The target was a DUF3037 domain-containing protein.

Target sequence: MQGKHLYEYAILRVVPRVEREEFINVGVLLCSKKENFLKCKVSLDITKLKALDSEADAQLFENYLDSLDQICQGKANGSPISQQDAPSRFRWLTANRSSMIQTSRPHGGFSDNLDATLEELFQLFVQ

Starting minibinder sequence: GLEEELKDLEKQLKKLKKTGNPGMALLAIDALEYALNEEKEEEDDEDIKEDIEAIKKEMRKARRAARDLKKFIKMMKKIIKMLEKLIAQ

Predicted starting complex, target first:
Amino acid sequence: MQGKHLYEYAILRVVPRVEREEFINVGVLLCSKKENFLKCKVSLDITKLKALDSEADAQLFENYLDSLDQICQGKANGSPISQQDAPSRFRWLTANRSSMIQTSRPHGGFSDNLDATLEELFQLFVQ
Amino acid sequence: GLEEELKDLEKQLKKLKKTGNPGMALLAIDALEYALNEEKEEEDDEDIKEDIEAIKKEMRKARRAARDLKKFIKMMKKIIKMLEKLIAQ
């Protein structure tokens, strides 16, 4: 608790056919408001994707996830949301639910090392 | 608001035509959905709410077509026109 950073995380999901509500975990988003920290880690398993939708375009999802990662990083890419602070970008990223890329609800925790926690959560939920 | 989302859609359509990469265009559609949902929640006019839902329906169609670049571009153009009309009201 003391010396620890409060964070929220969400699990990033690909939903190849939104109406079916079937998904695979593909990443983790982690945000700490006080530390102005927002990062994601992503890995798309093509075999799992094709198991849900044999006609899925893997390159489309890779491009989509890359664009989402740019929002997460706050890169100047012309999108209005990229220019907002880390907590605002996290809130936007975790609120979008009718898309082929969705998230779990946010979950809270405390961390001594936010990058290490991101890696641990990624291994736990995605690998 | 909606005017910012329209400008973003127009920008991303230009980039989509040049690059063939639908990623940012799909994100722009996601951002538009968020903005339309907020607009509808505050809106009392049933005709405007129906127009919002019509745009959202076209957005769902566009997402399903995103793997077909020519079709996706055509549907983005339609969404932009519908949004322009909504904003002009």
């Amino acid at each position: 608790m003391q010396g620890k950073h409060l964070y929220e995380y969400a699990i990033l999901r690909v939903v190849p056919r939104v109406e079916r509500e079937e998904f695979i975990n593909v990443g983790v988003l982690l945000c700490s408001k006080k530390e102005n920290f927002l990062k994601c880690k992503v890995s798309l398993d093509i075999t799992k994707l094709k198991a849900l939708d044999s006609e899925a375009d893997a390159q489309l999802f890779e491009n989509y996830l890359d664009s989402l990662d740019q929002i997460c990083q706050g890169k100047a890419n012309g999108s209005p949301i990229s220019q907002q602070d880390a907590p605002s970008r996290f809130r936007w990223l975790t609120a979008n639910r009718s898309s082929m890329i969705q998230t779990s609800r946010p979950h809270g925790g405390f961390s001594d090392n936010l990058d290490a926690t991101l890696e641990e959560l990624f291994q736990l939920f995605v690998q | 608001g909606l005017e910012e989302e329209l400008k973003d859609l127009e920008k991303q359509l230009k980039k989509l035509k040049k690059t063939g990469n639908p990623g940012m265009a799909l994100l722009a559609i996601d951002a538009l959905e968020y903005a339309l949902n907020e607009e509808k929640e505050e809106e009392d006019d049933e005709d405007i709410k129906e127009d919002i839902e019509a745009i959202k329906k076209e957005m769902r169609k566009a997402r399903r077509a995103a793997r077909d670049l020519k079709k996706f571009i055509k549907m983005m153009k339609k969404i932009i026109k519908m949004l322009e009309k909504l904003i002009a009201q």

All structures and binding effects here were predicted by computation, and none was measured.

## Candidate 1: L27F

Given L27F, binding was expected to be far weaker than for the starting design. In the binder's second helix, L27 had nestled against target Y64, S67, I71 and W92. With phenylalanine, no reliable binding pose emerged, suggesting that the ring was too bulky for this site.

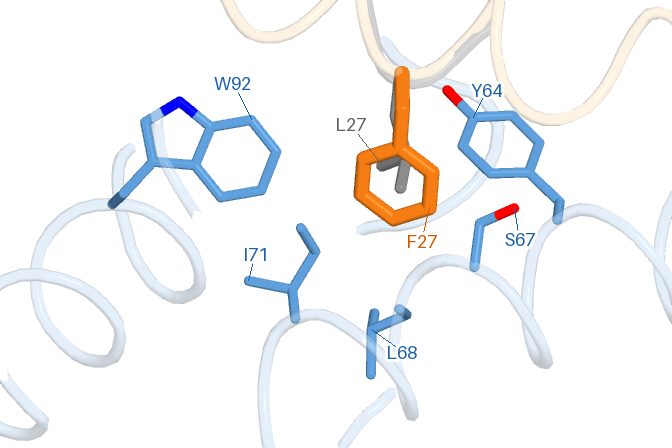
L27F, with the old side chain gray, the new one orange, and target Y64, S67, I71 and W92 blue. Throughout, dashed lines are the polar contacts of just the one model drawn; the discussion ignores those that don't recur across predictions.

## Candidate 2: G23F

The predicted effect of G23F on affinity was severely detrimental. Binder G23, also in helix 2, had grazed target N63, Y64 and S67. The variant could not be placed confidently, perhaps because glycine allowed a close approach that a ring blocked.

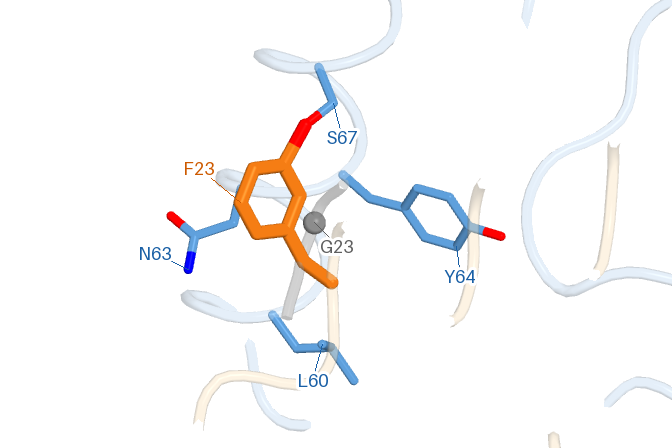
G23F beside target L60, N63, Y64 and S67.

## Candidate 3: L26R and A66Y

As for L26R with A66Y, the prediction was much looser binding. Binder L26 had rested on a hydrophobic patch of target L60, Y64 and M100, while A66 in helix 3 had only brushed target L60. Burying a charge there could explain the uncertain pose, but so could the added tyrosine.

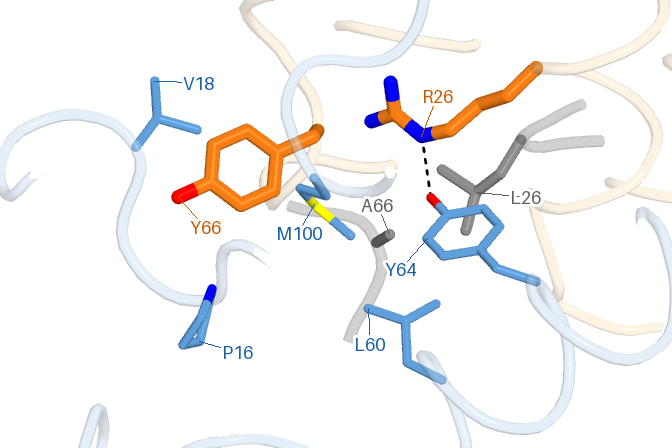
L26R and A66Y near target L60, Y64 and M100.

## Candidate 4: E5Q and L26I

With E5Q and L26I engineered in, the binder was predicted to be a far looser partner. Binder E5 in helix 1 had made no consistent target contact, and the variant had no dependable pose. Isoleucine branches nearer the backbone than leucine and may have fitted the hydrophobic patch poorly, though the edits were not separated.

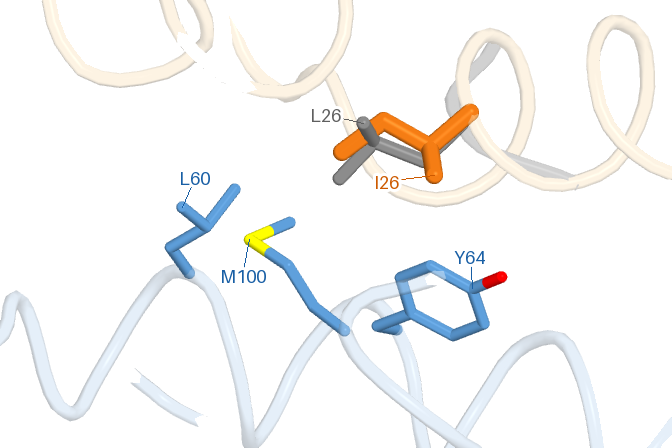
L26I against target L60, Y64 and M100.

## Candidate 5: K11R and Y34H

K11R and Y34H, applied together, yielded predicted binding about equal to the running best. Binder R11 leaned on target G78, which lysine had scarcely reached, and binder E33 gained packing against target S98. Binder H34 kept the tyrosine's contact with target W92 but lost A95. Gains and losses may have cancelled, and neither edit was kept.

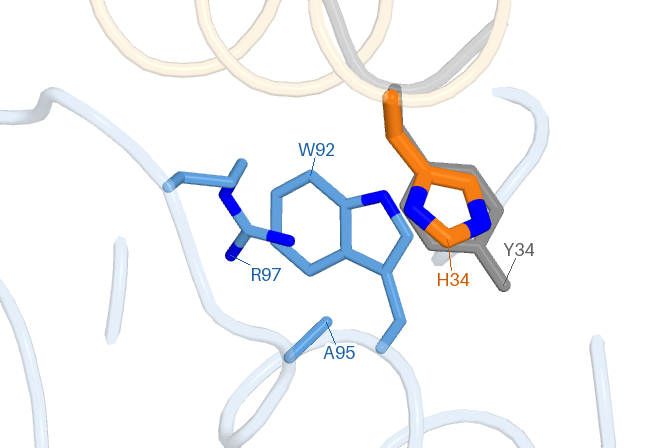
Y34H beside target W92, A95 and R97.

## Candidate 6: G23K and M24W

The binder with G23K and M24W was a much weaker predicted hit than the running best. Binder M24 had touched target S67 and N77, with its backbone hydrogen-bonded to S67. Enlarging both it and the neighbouring glycine may have held the helix off the target, though no trustworthy pose confirmed this.

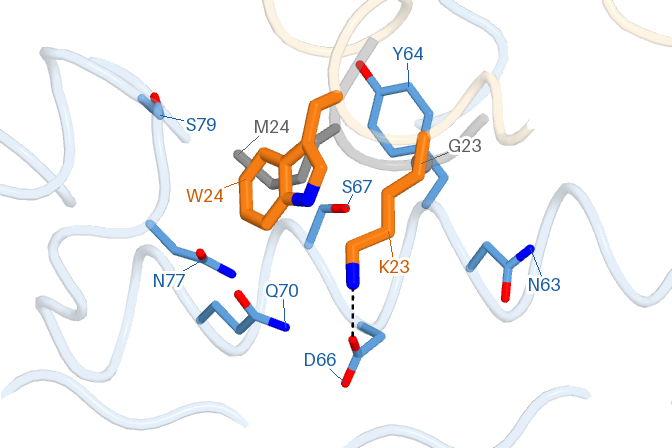
G23K and M24W near target N63, Y64, S67 and N77.

## Candidate 7: K11L and L26Y

Given K11L and L26Y, binding was expected to diminish. Binder K11 had only skimmed target G78, whereas L26 had sat on the hydrophobic patch. The new pose was uncertain. Tyrosine's size and hydroxyl may have suited that patch badly, but K11L could have contributed.

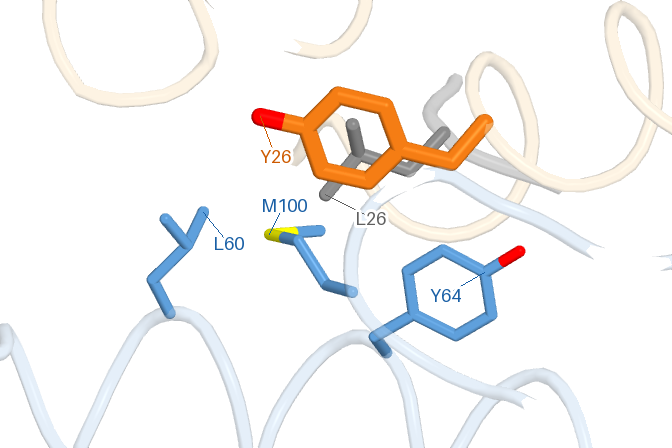
L26Y against target L60, Y64 and M100.

## Candidate 8: E33Y and R63E

The computed effect of E33Y with R63E on affinity was detrimental. Binder E33 had hydrogen-bonded to target S98, and binder R63 had lain against S99 in the same target loop. Losing that bond or reversing the nearby charge might have mattered, but no convincing complex emerged.

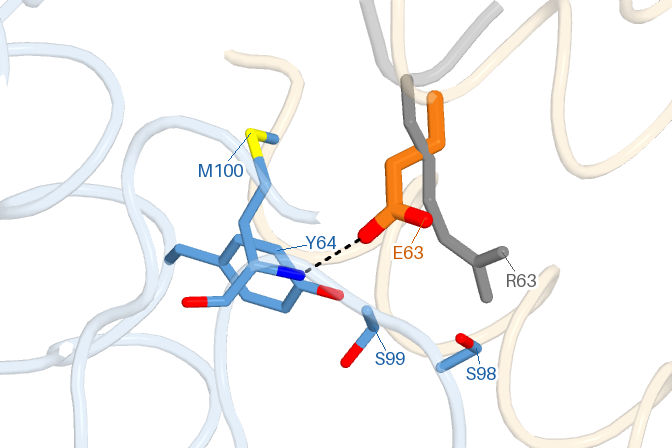
R63E near target Y64, S98, S99 and M100.

## Candidate 9: Q12L and D30G

For Q12L with D30G, the prediction was far looser binding. Binder Q12 had been marginal, near target N77 and G78, but binder D30 had hydrogen-bonded to target Y64 and S99 and touched W92. Glycine removes those side-chain interactions and tends to destabilize helices, a plausible reason why the pose became unreliable.

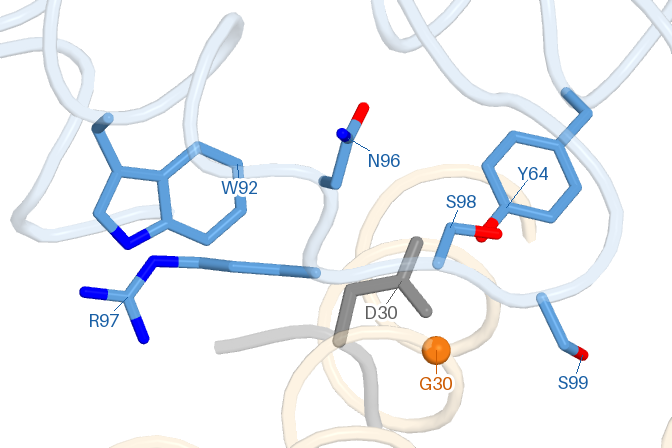
D30G among target Y64, W92, R97 and S99.

## Candidate 10: L26N

With L26N built in, the binder was modelled as a looser partner. Leucine's contacts with target L60, Y64 and M100 gave way to an uncertain pose. Asparagine is similar in size but polar, so this lone edit suggested that the patch needed a hydrophobic side chain.

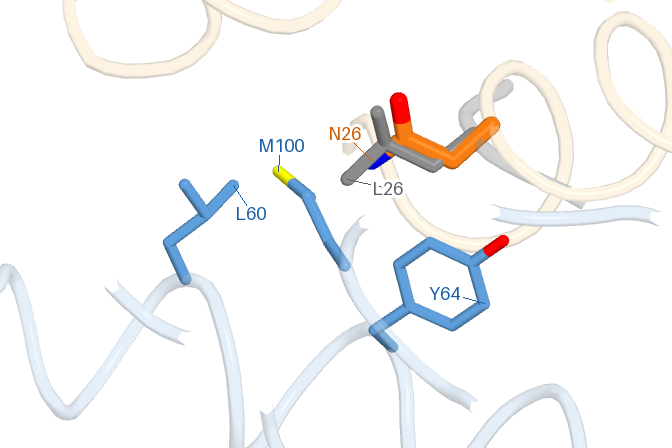
L26N against target L60, Y64 and M100.

## Candidate 11: L26P and E33D

Applying L26P and E33D yielded a far looser binder in the prediction, with no settled pose. Proline probably distorted helix 2 at the hydrophobic patch, while the shorter aspartate may have fallen short of target S98.

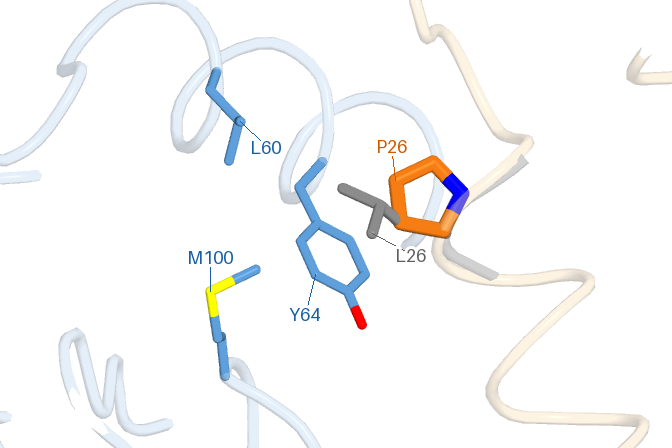
L26P laid onto the earlier design's pose, with target L60, Y64 and M100.

## Candidate 12: G23A and D30E

The binder carrying G23A and D30E was a weaker predicted hit than the running best, still the starting design. It could not be positioned reliably. Alanine may have crowded the target helix, or the longer glutamate may have misaligned the hydrogen bonds to target Y64 and S99.

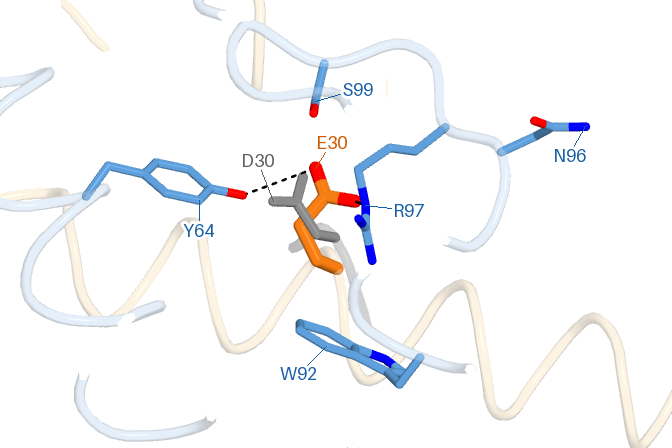
D30E among target Y64, W92, R97 and S99.

## Candidate 13: R63H and R67K

Given R63H and R67K, binding was expected to improve, and both edits entered the running best. In helix 3, binder H63 retained arginine's contact with target S99 and added Y64 and M100. In a binder loop, K67 still touched target D57 and hydrogen-bonded to the backbone of E55, but lost the salt bridge to E55.

Elsewhere, binder E33 gained packing against target S98, and binder D30 lost its bond to target S99. The compact histidine ring may have fitted well enough to outweigh the losses, though neither edit was tried alone.

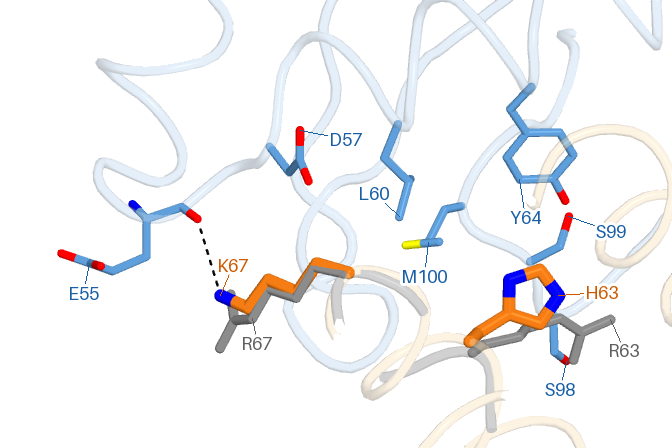
R63H and R67K with target E55, D57, Y64, S99 and M100.

## Candidate 14: K67Y

The predicted effect of K67Y on affinity was detrimental, so lysine stayed. Tyrosine spread across target A56, D57, L60 and F61, and binder N21 gained a hydrogen bond to target N63. However, the bond to the target's E55 backbone vanished, along with a positive charge beside acidic E55 and D57. Those apparently mattered more than broader packing.

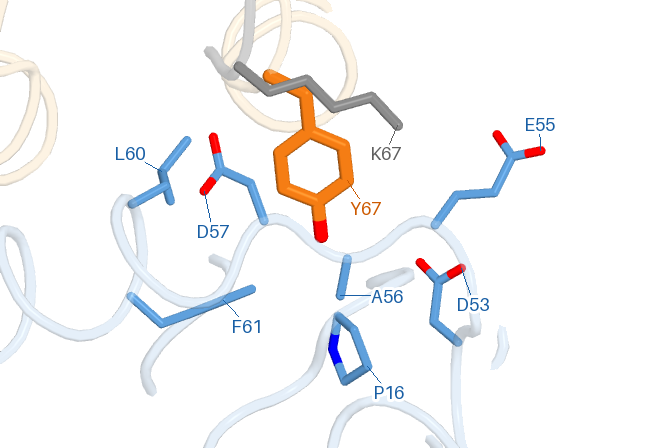
K67Y near target E55, A56, D57, L60 and F61.

## Candidate 15: D8F and A31D

As for D8F with A31D, the prediction was tighter binding, and both were carried forward. Binder D8 in helix 1 had touched only target P80, whereas F8 lay along target loop residues G78, S79 and P80. Binder D31 kept alanine's contact with target W92 and added a hydrogen bond to it. Aromatic rings pack well against proline, and a carboxylate can accept a bond from tryptophan's NH, so either edit could have helped.

Nearby, the backbone bond to target S67 moved from binder M24 to G23, binder D30 gained packing against target Y64 as L27 lost it, and binder N21 bonded to target N63.

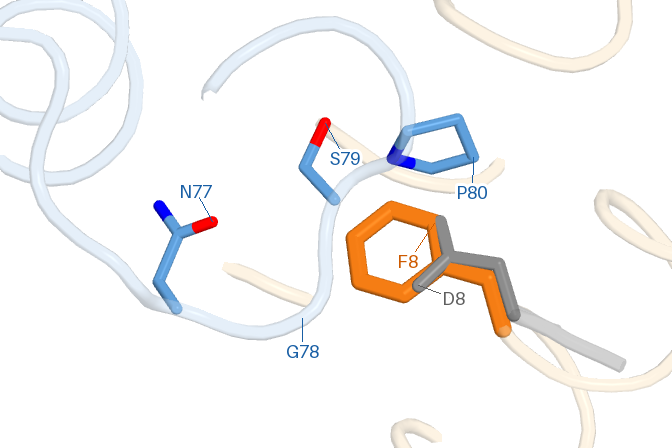
D8F beside target N77, G78, S79 and P80.

## Candidate 16: L27V

With L27V engineered in, the binder was predicted to be a far tighter partner and became the running best. Leucine had by then been touching target S67, L68 and I71. Valine kept these and also reached Y64 and W92. Together with the L27F result, this suggested that a smaller side chain let helix 2 seat better.

The backbone bond to target S67 returned to binder M24, and binder D30 and K67 gained packing against target R97 and D57, respectively. Binder N21 lost its bond to target N63, and L26 its contact with target L60.

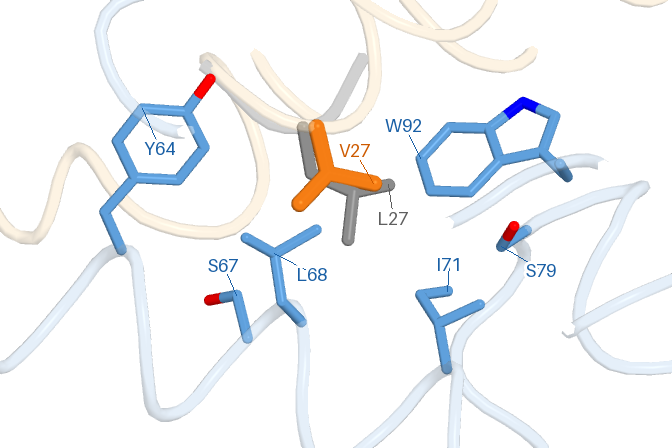
L27V among target Y64, S67, L68, I71 and W92.

## Candidate 17: R60E

R60E, applied to the running best, yielded roughly equivalent predicted binding and was not kept. Both side chains rested against target S98 from binder helix 3, suggesting that charge mattered little there.

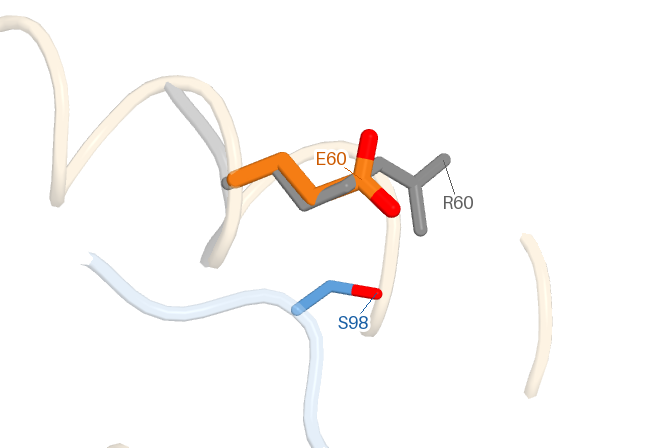
R60E beside target S98.

## What the predictions favored

The best design carried D8F, L27V, A31D, R63H and R67K, and was predicted to bind far better than the start, with a confidently modelled interface.

Final sequence: GLEEELKFLEKQLKKLKKTGNPGMALVAIDDLEYALNEEKEEEDDEDIKEDIEAIKKEMRKAHRAAKDLKKFIKMMKKIIKMLEKLIAQ

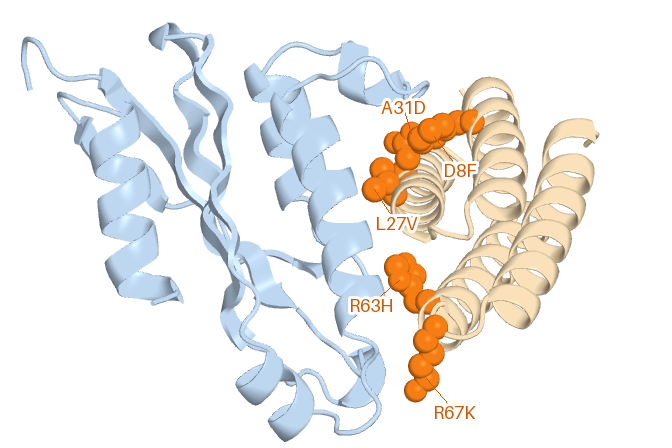
The final complex, with the target pale blue, the binder pale orange and the changed side chains as orange spheres.

Binder helix 2 carried the core of the interface. The predictions favored a compact hydrophobic valine at 27, leucine at 26 against target Y64 and M100, and designs with aspartates at 30 and 31 bonding to target Y64 and W92. Around that core, they favored binder F8 on the target's P80 loop, H63 against target Y64, S99 and M100, and a positive hydrogen-bond donor at 67 near target E55. Support for binder positions 8, 30, 31 and 63 came only from paired edits.

The predictions disfavored phenylalanine at binder position 27, tyrosine at 67, and every candidate that enlarged G23 or replaced L26 or D30, even conservatively.